# Designing a minibinder against a SpoIIAA-like protein

The target, a SpoIIAA-like protein from Pontibacter: MILLQNSILRLEYNPATDILQVRYPDLQRYHLSEIRHSLQIMVETIRNYDVRKLMLDARTTSIEIEEEENRQLTLELAGMLSKTRLTKVARVQPSDPEKESRAQRNIEAARKAGILNYEVGTFTTPEEALIWLKA

The starting binder, 93 residues long: QEEEVEEEMRRFLRMLGELIRELRALKGPTPGQAREILEILRSMKESVREHFPEEEPSEEKEAILKRLFRLIDYYEQKARELLEEEEEEEEEQ

Here is the predicted structure of the unmutated complex.
């Protein structure tokens, strides 16, 4: 079922598995304010429906902001997600060593900040992520 | 037929999600509002039981019902905590 849809986000929720699937939005400098706002709405929706499992699908996401800006956004999102009852967050990303390396650095930064109170998994296909989220 | 039941369960989940969004927007309900919330949630729980009796549902329908009751129970507990805090403050005066 679709919990919310706007020009940036589409929140697809399966109440049978308690999994929310979201395509991670393109990160463009000129739209960062709107992207942050939409991510806040996503987090509010997670809280309102008490969602426990999240899949963020970045396979088609373009990142057109600087690495430091992306790292700050990642920390902001992780901080907001820590205020939910999520237990697992799956990241789905393309098989790209540079993108994988950046994602790992951003996840480690959030872990060192002590704000990850849920499990984070990284996958290249939604099918693998769904299996892990259902476990 | 199964699609109609699943759609009806999704309708209840959406109605409950909308109610919770409104309640969170209140930014700390009063004890009187907390009592009203409890009554609404209790009525919704009874309505879910009447619309979706617990007789032998499919695994998917049972999972959706568990999500509905989990969400209702969570917000019932939050509202009760607010009322318990009010009772303690009144007794201290």
């Amino acid at each position: 079922m679709i919990l919310l849809q706007n020009s940036i986000l589409r929140l697809e929720y399966n109440p049978a598995t308690d999994i929310l699937q979201v395509r991670y939005p393109d990160l463009q400098r000129y739209h960062l304010s709107e992207i942050r706002h939409s991510l806040q709405i996503m987090v509010e929706t997670i809280r309102n429906y008490d969602v426990r499992k999240l899949m963020l699908d970045a396979r088609t996401t373009s990142i057109e902001i600087e690495e430091e800006e992306n790292r700050q956004l990642t920390l902001e999102l992780a901080g907001m997600l820590s205020k939910t009852r999520l237990t697992k967050v799956a990241r789905v990303q393309p098989s790209d060593p540079e993108k994988e390396s950046r994602a790992q650095r951003n996840i480690e930064a959030a872990r060192k900040a002590g704000i990850l109170n849920y499990e984070v998994g990284t996958f290249t296909t939604p099918e693998e992520a769904l299996i892990w989220l259902k476990a | 037929q199964e699609e109609e039941v699943e759609e009806e369960m999704r309708r209840f989940l959406r109605m409950l999600g909308e109610l919770i969004r409104e309640l969170r927007a209140l930014k700390g309900p009063t004890p009187g509002q907390a009592r009203e919330i409890l009554e609404i949630l209790r009525s919704m729980k009874e309505s879910v039981r009447e619309h979706f009796p617990e007789e032998e549902p499919s695994e998917e329908k049972e999972a959706i019902l568990k999500r509905l009751f989990r969400l209702i129970d969570y917000y019932e507990q939050k509202a009760r905590e607010l009322l318990e805090e009010e009772e303690e403050e009144e007794e201290e005066q």

The site has a largely nonpolar patch, formed by target Met1, Tyr13, Pro15, Ala16 and Tyr49. Beside it lie the target's polar Asn48, acidic Asp18 and Asp50, and basic Arg47, Arg52 and Arg85. The binder meets this surface with helices 1 and 3.

Every structure and outcome here is computed, and none is measured. Each variant is made from the best design so far, the incumbent, and is compared with it. Mutations are always in the binder, and target residues are marked as such.

## 1. Leu13Met and Arg24Gln

In helix 1, Leu13 rests against target Met1, Tyr13, Pro15 and Tyr49. Arg24 hydrogen-bonds to target Asn48 and lies against the like-charged target Arg47.

The variant ranks about the same, so the starting design stays. Met13 touches only target Met1 and Tyr49, Gln24 keeps the hydrogen bond, and Arg14 slips off target Met1. Relief of charge repulsion may offset the lost packing.

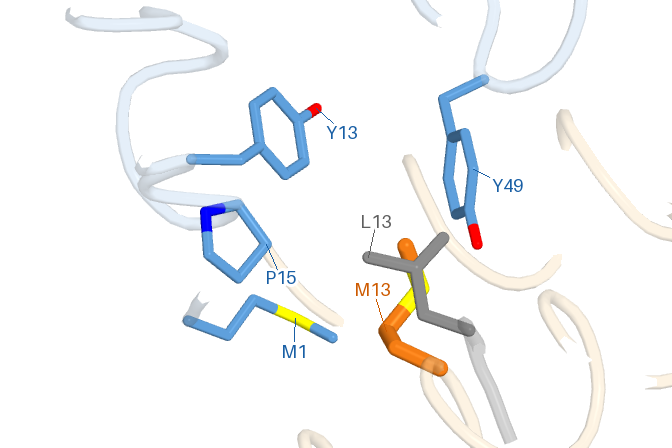
Leu13Met near target Met1, Tyr13, Pro15 and Tyr49, with the old side chain gray, the new one orange and target residues blue. Dashes in these pictures mark polar contacts in a single prediction; the text follows the consensus of the predictions, so the two can differ.

## 2. Arg10Glu and Arg67His

Arg10 in helix 1 touches target Met1, while Arg67 in helix 3 forms a salt bridge with target Asp18.

Predicted affinity rises, and both mutations are kept. Glu10 reaches target Pro15 as well as Met1. His67 gives up the salt bridge, but lies against target Tyr13 and hydrogen-bonds to it and to the backbone of target Tyr49. A compact polar ring may suit this spot better than a long, flexible cation, though either mutation could supply the gain.

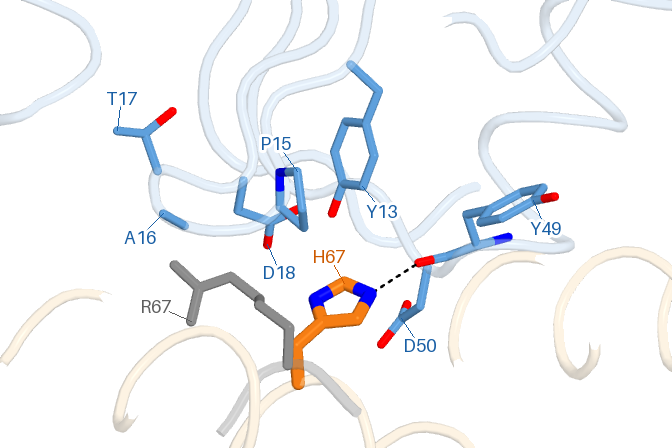
Arg67His near target Tyr13, Asp18 and Tyr49.

## 3. Gln33Asp and Leu71Val

Gln33 in helix 2 makes no lasting contact with the target. Leu71 in helix 3 leans on target Tyr49.

This variant ranks far better and becomes the incumbent. Val71 sits against target Asp50, and Asp33 stays clear of the interface. Elsewhere, Arg24 gains a salt bridge with target Glu44 and Leu13 leaves target Tyr49. The smaller valine may let the helices settle differently, although an effect of Asp33 on the binder's fold is also possible.

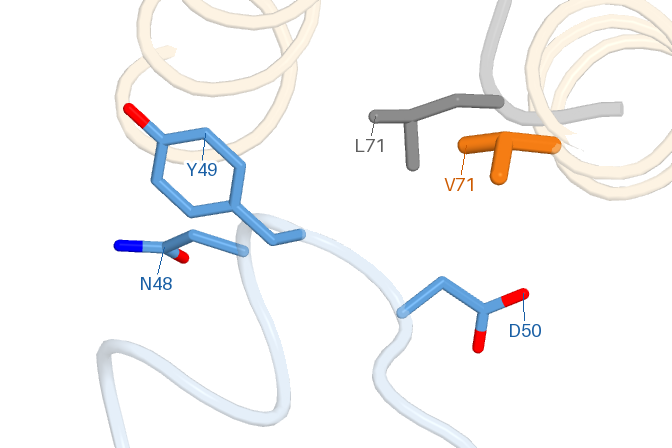
Leu71Val beside target Asn48, Tyr49 and Asp50.

## 4. Leu13Arg and Arg24Asn

Leu13 now covers target Met1 and Pro15, and Arg24 engages target Glu44, Arg47 and Asn48.

Predicted affinity falls steeply, and the variant cannot be placed reliably on the target. Methionine and glutamine are tolerated here in variant 1, so the kind of replacement probably matters. Arginine brings charge to a nonpolar patch, while asparagine is shorter than glutamine and cannot replace the incumbent's salt bridge.

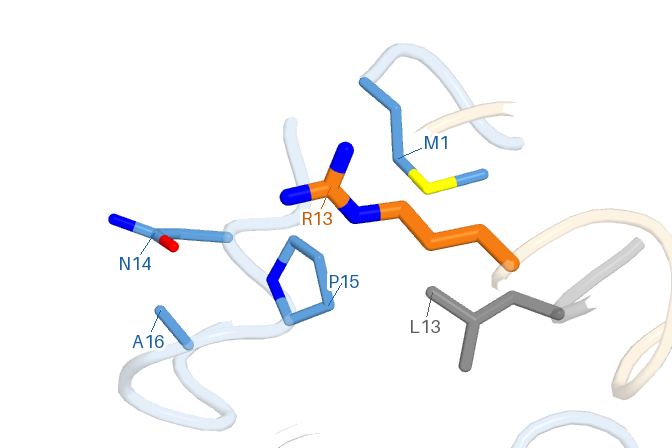
Leu13Arg, overlaid on the incumbent's pose, near target Met1 and Pro15.

## 5. Glu60Phe and Ala63Val

Glu60 and Ala63, both in helix 3, touch target Ala16.

The pair ranks far worse, and its binding mode is uncertain. Contact between two alanines implies a close approach of helix and loop, which may leave little room for a branched valine or a neighbouring aromatic ring.

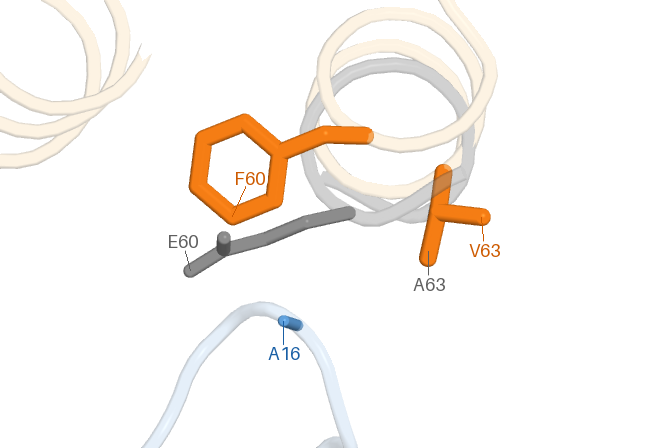
Glu60Phe and Ala63Val around target Ala16.

## 6. His67Ile and Val71Arg

His67 hydrogen-bonds to the backbone of target Tyr49. One turn along helix 3, Val71 touches target Asp50.

The result is a large fall in predicted affinity. Ile67 lies against target Asp18, while Arg71 forms a salt bridge with that residue and hydrogen-bonds to target Tyr13 and the target Tyr49 backbone. These contacts look favorable and do not explain the fall. Confining a long, charged side chain and stripping its water may cost more than the bonds return.

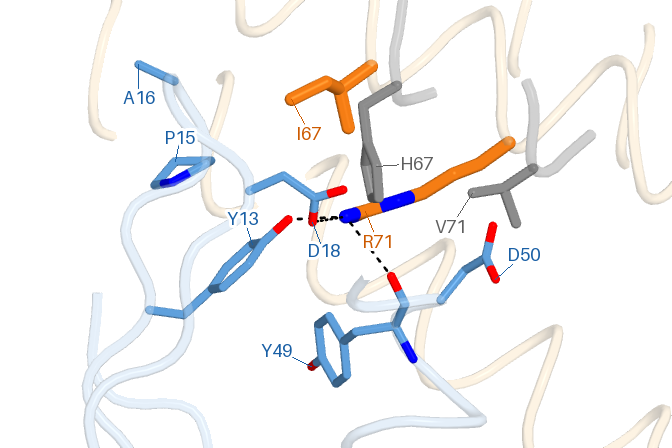
His67Ile and Val71Arg near target Tyr13, Asp18, Tyr49 and Asp50.

## 7. Ala63Val and Ile64Asp

In helix 3, Ala63 meets target Ala16, and Ile64 covers target Pro15 and Ala16.

The variant ranks far below the incumbent, with no dependable model of the complex. Aspartate would put a charge against a nonpolar stretch of loop. Ala63Val also appears in variant 5, so crowding may contribute.

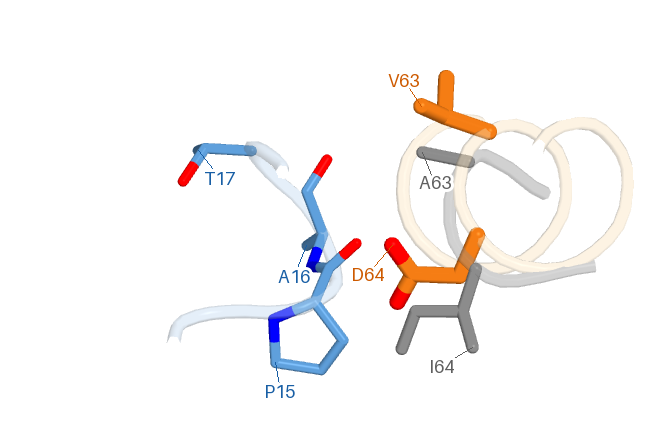
Ala63Val and Ile64Asp, overlaid on the incumbent's pose, near target Pro15 and Ala16.

## 8. Arg21Lys and Tyr74Met

Arg21 in helix 1 touches target Asn48, and Tyr74 in helix 3 lies against target Arg85.

Predicted affinity drops sharply, and no clear binding mode emerges. Aromatic rings pair well with arginine's flat, charged end, so losing the tyrosine is a plausible cause. Lysine preserves the charge at position 21 but not the shape, which could also matter.

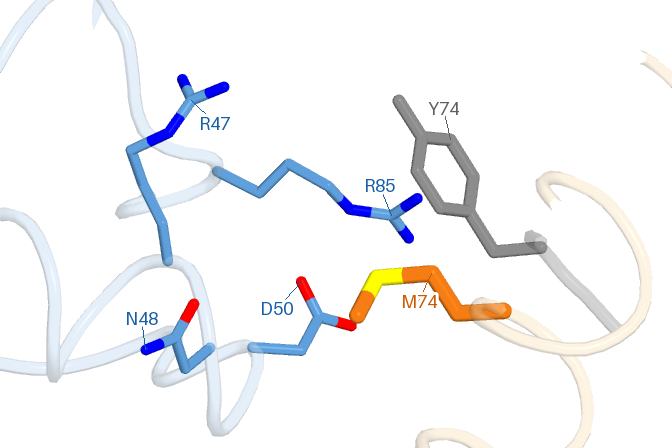
Tyr74Met near target Arg47, Asp50 and Arg85.

## 9. Glu2Leu and Glu3Val

Both glutamates sit in the binder's N-terminal loop, and neither holds a steady contact with the target.

The variant ranks better and takes over as incumbent. Leu2 now rests on target Glu12, and Val3 on target Asn14, extending the interface along a target strand. The added packing may help, as may removing negative charge near the acidic target Glu12. The share of each mutation is unknown.

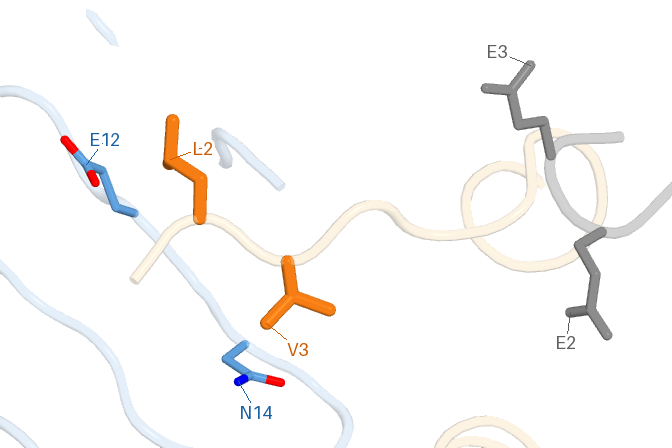
Glu2Leu and Glu3Val near target Glu12 and Asn14, with the old binder overlaid on the new pose.

## 10. Met9Arg and Ala25Arg

Met9 and Ala25 belong to helix 1, and neither consistently touches the target.

The ranking is far worse, and the binder's placement is unresolved. Direct contacts offer no explanation. Methionine may support the binder's own packing, or the added positive charges may disturb a helix already rich in arginine.

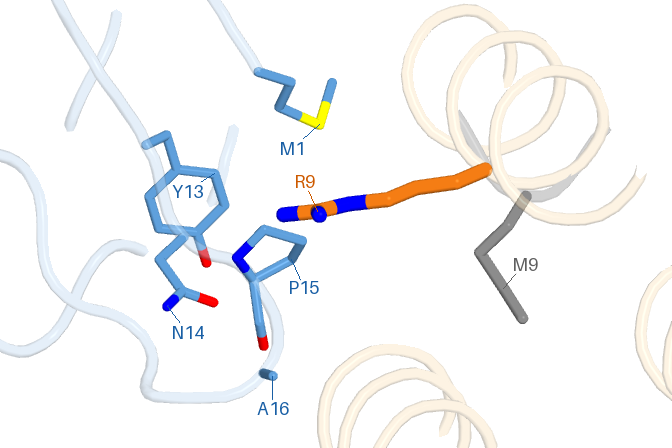
Met9Arg, overlaid on the incumbent's pose, near target Asn14, Pro15 and Ala16.

## 11. Arg14Phe and Ala25Arg

Arg14 in helix 1 lies along target Met1 and hydrogen-bonds to the backbone of target Ile2. Ala25 has no regular target partner.

Predicted affinity falls a long way. Phe14 still touches target Met1 but cannot make the hydrogen bond, and Arg25 finds no partner. Leu13 moves from target Met1 to target Tyr13 and Tyr49, while Arg21 loses target Asn48 and Arg24 loses target Glu44. The backbone bond may help hold helix 1 in register.

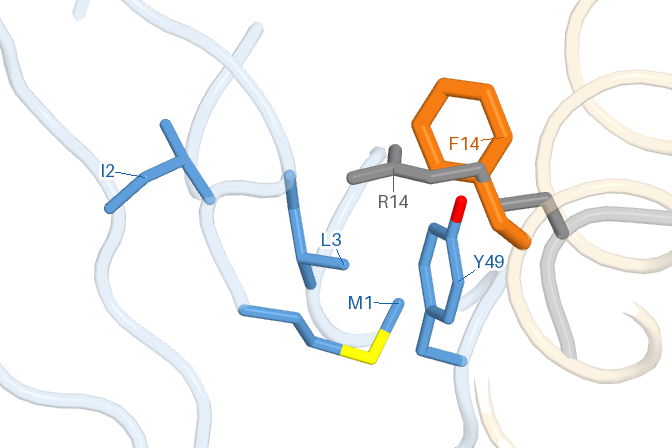
Arg14Phe beside target Met1, Ile2 and Leu3.

## 12. Met9Arg and Arg14Phe

Met9 has no steady target contact, whereas Arg14 holds target Met1 and the backbone of target Ile2.

This combination ranks far worse and yields no trustworthy pose. Each mutation has previously been paired with Ala25Arg, so the result shows that a large loss can occur with Ala25 intact. The missing backbone bond is again a possible cause.

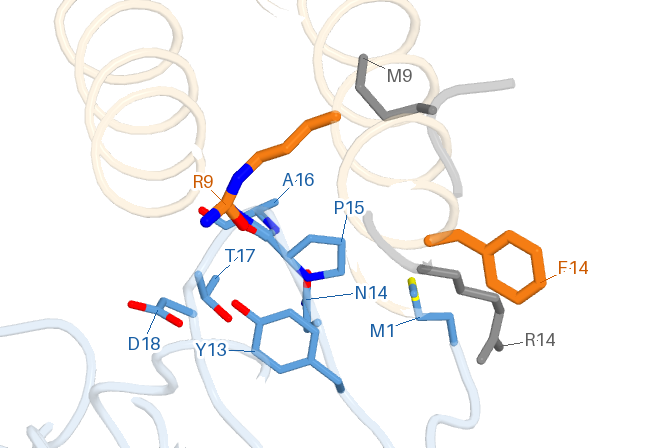
Met9Arg and Arg14Phe near target Met1, Tyr13 and Pro15.

## 13. Met9Arg and Glu18Ser

Like Met9, Glu18 lies in helix 1 without a lasting target contact.

Predicted affinity is much lower, and the complex is poorly defined. Suspicion grows around the recurring Met9Arg, although serine favors helices less than glutamate does and could itself weaken the fold.

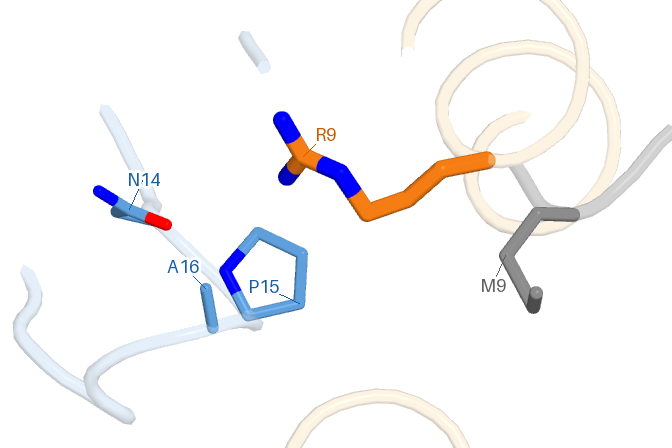
Met9Arg near target Asn14, Pro15 and Ala16.

## 14. Arg14Phe and Tyr75Asn

Arg14 engages target Met1 and Ile2, while Tyr75 in helix 3 only grazes target Arg47.

The variant ranks much worse. Phe14 retains just the contact with target Met1, and Asn75 has no steady partner. As in variant 11, Arg21 and Arg24 lose target Asn48 and Glu44, respectively, and here Val71 also leaves target Asp50. The repeated pattern points toward Arg14Phe without isolating it.

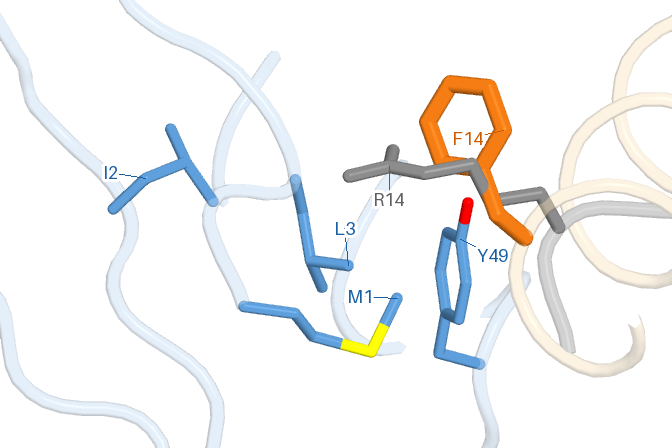
Arg14Phe near target Met1, Ile2 and Tyr49.

## 15. Val5Leu and Phe69Leu

Val5 in the N-terminal loop touches target Pro15. Phe69 in helix 3 makes no regular contact with the target.

Predicted affinity falls heavily. Neither leucine holds on to the target, so position 5 loses its contact. That seems a small change for so large an effect, and replacing Phe69 may also loosen the binder's internal packing.

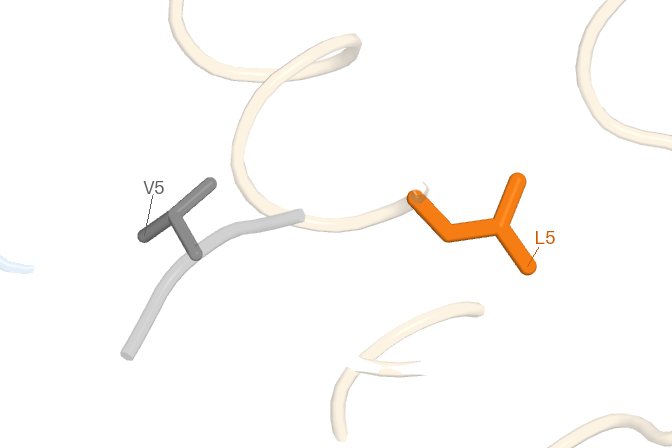
Val5Leu, with the old binder overlaid on the new pose and no target residue near enough to draw.

## 16. Met9Arg and Tyr75Asn

Met9 lacks a steady target partner, and Tyr75 brushes target Arg47.

The pair ranks far worse. The binder shifts, with Arg9 on target Pro15 and Asn75 hydrogen-bonded to the backbone of target Asn48. Meanwhile Arg21, Arg24 and Ala63 lose target Asn48, Glu44 and Ala16, respectively. The new contacts apparently fail to repay those displaced.

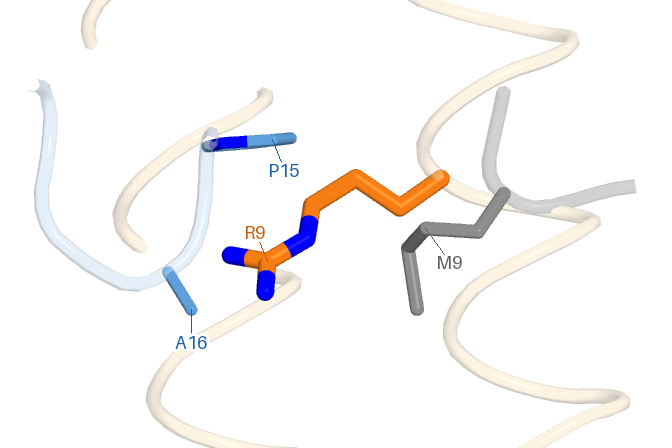
Met9Arg beside target Pro15 and Ala16.

## 17. Val3Ala and Met9Arg

Val3 in the N-terminal loop rests on target Asn14, while Met9 makes no consistent contact.

A steep fall in predicted affinity follows, and the pose is uncertain. Alanine offers less surface for packing. However, every variant carrying Met9Arg ranks far worse whatever accompanies it, which suggests that the arginine is the shared problem.

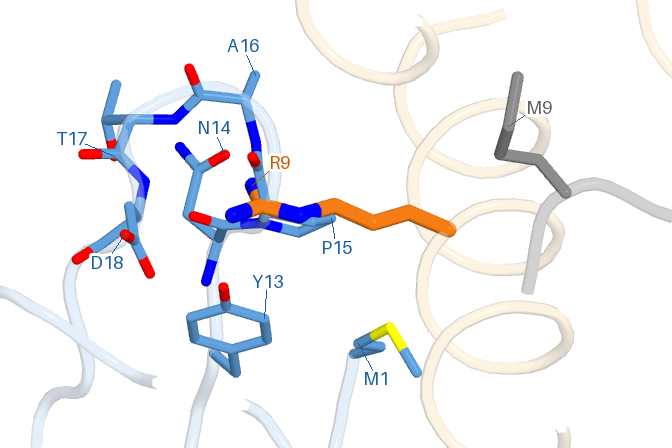
Met9Arg, overlaid on the incumbent's pose, near target Tyr13, Asn14 and Pro15.

## 18. Ala63Gly and Arg70Ile

In helix 3, Ala63 touches target Ala16. Arg70 forms salt bridges with target Asp18 and Asp50, close to the like-charged target Arg52 and Arg85.

The variant ranks far worse, with no convincing placement on the target. Isoleucine cannot pair with the aspartates, a loss that may outweigh any relief of repulsion. Glycine also removes a contacting methyl group and tends to loosen helices.

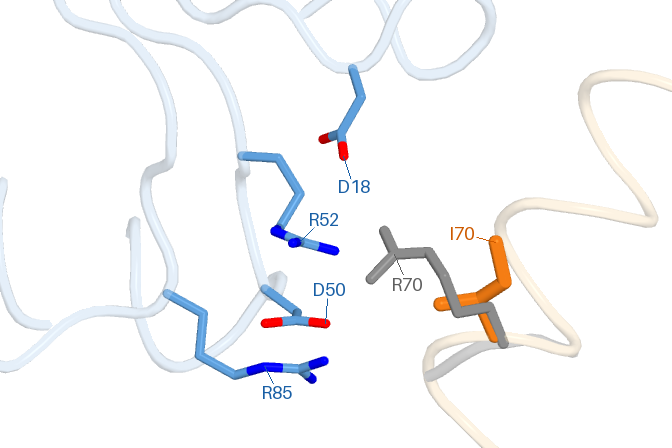
Arg70Ile, overlaid on the incumbent's pose, among target Asp18, Asp50, Arg52 and Arg85.

## 19. Gly17Tyr and His67Trp

Gly17 in helix 1 skims target Asn48 and Tyr49. His67 hydrogen-bonds to target Tyr13 and the backbone of target Tyr49.

Predicted affinity falls far below the incumbent's. Tyr17 makes packing contacts and hydrogen bonds with target Leu3 and Tyr49, and Trp67 keeps the histidine's bonds while adding packing. But the binder shifts: Glu10 and Arg14 leave target Met1, and Arg14 loses the backbone of target Ile2. The larger rings may wedge helix 1 out of place.

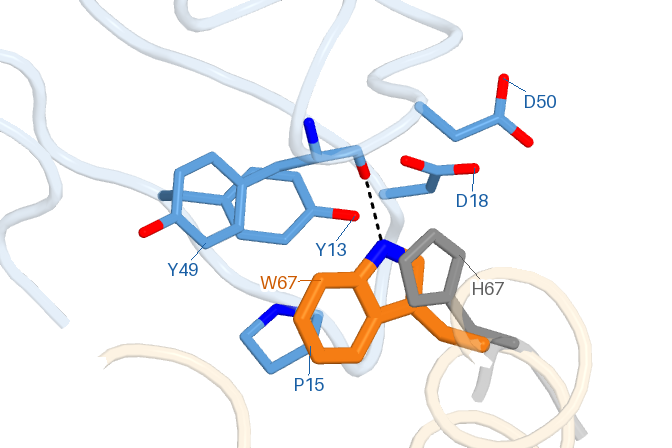
His67Trp near target Tyr13, Pro15 and Tyr49.

## The best design

Variant 9 is the best overall and ranks far better than the start, with a confidently predicted interface. It carries Glu2Leu, Glu3Val, Arg10Glu, Gln33Asp, Arg67His and Leu71Val.

Its sequence: QLVEVEEEMERFLRMLGELIRELRALKGPTPGDAREILEILRSMKESVREHFPEEEPSEEKEAILKHLFRVIDYYEQKARELLEEEEEEEEEQ

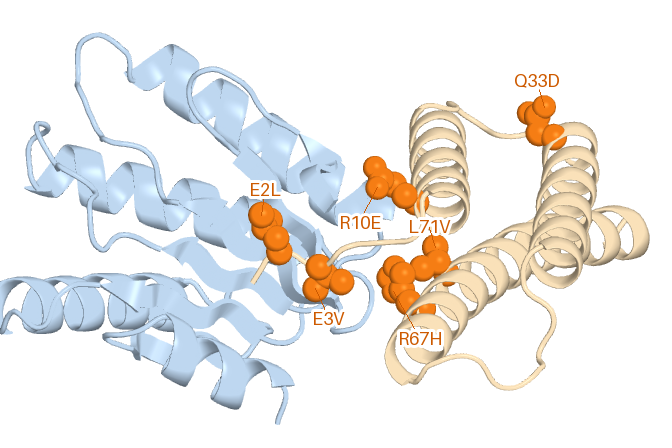
The final complex, with the target pale blue, the binder pale orange and side chains that differ from the start as orange spheres.

## What this target wants

Because the mutations come in pairs, preferences at single positions are inferences. The predictions favor modest nonpolar side chains over target Met1, Pro15 and Ala16, supplied by binder Val5, Leu13, Ala63 and Ile64. They also favor nonpolar residues at binder positions 2 and 3, reaching target Glu12 and Asn14.

Around this patch, the favored design uses well-placed polar groups. Arg14 bonds to the backbone of target Ile2, Arg24 to target Glu44 and Asn48, His67 to target Tyr13 and Tyr49, and Arg70 to target Asp18 and Asp50. A compact Val71 sits against target Asp50, and an aromatic Tyr74 against target Arg85.

The predictions argue against charge at binder positions 13 and 64, arginine at 9 or 71, phenylalanine at 14, and extra bulk at 17, 60, 63 or 67. They favor preserving the fit of both helices over adding contacts that displace it, and they call for care even at residues that do not touch the target.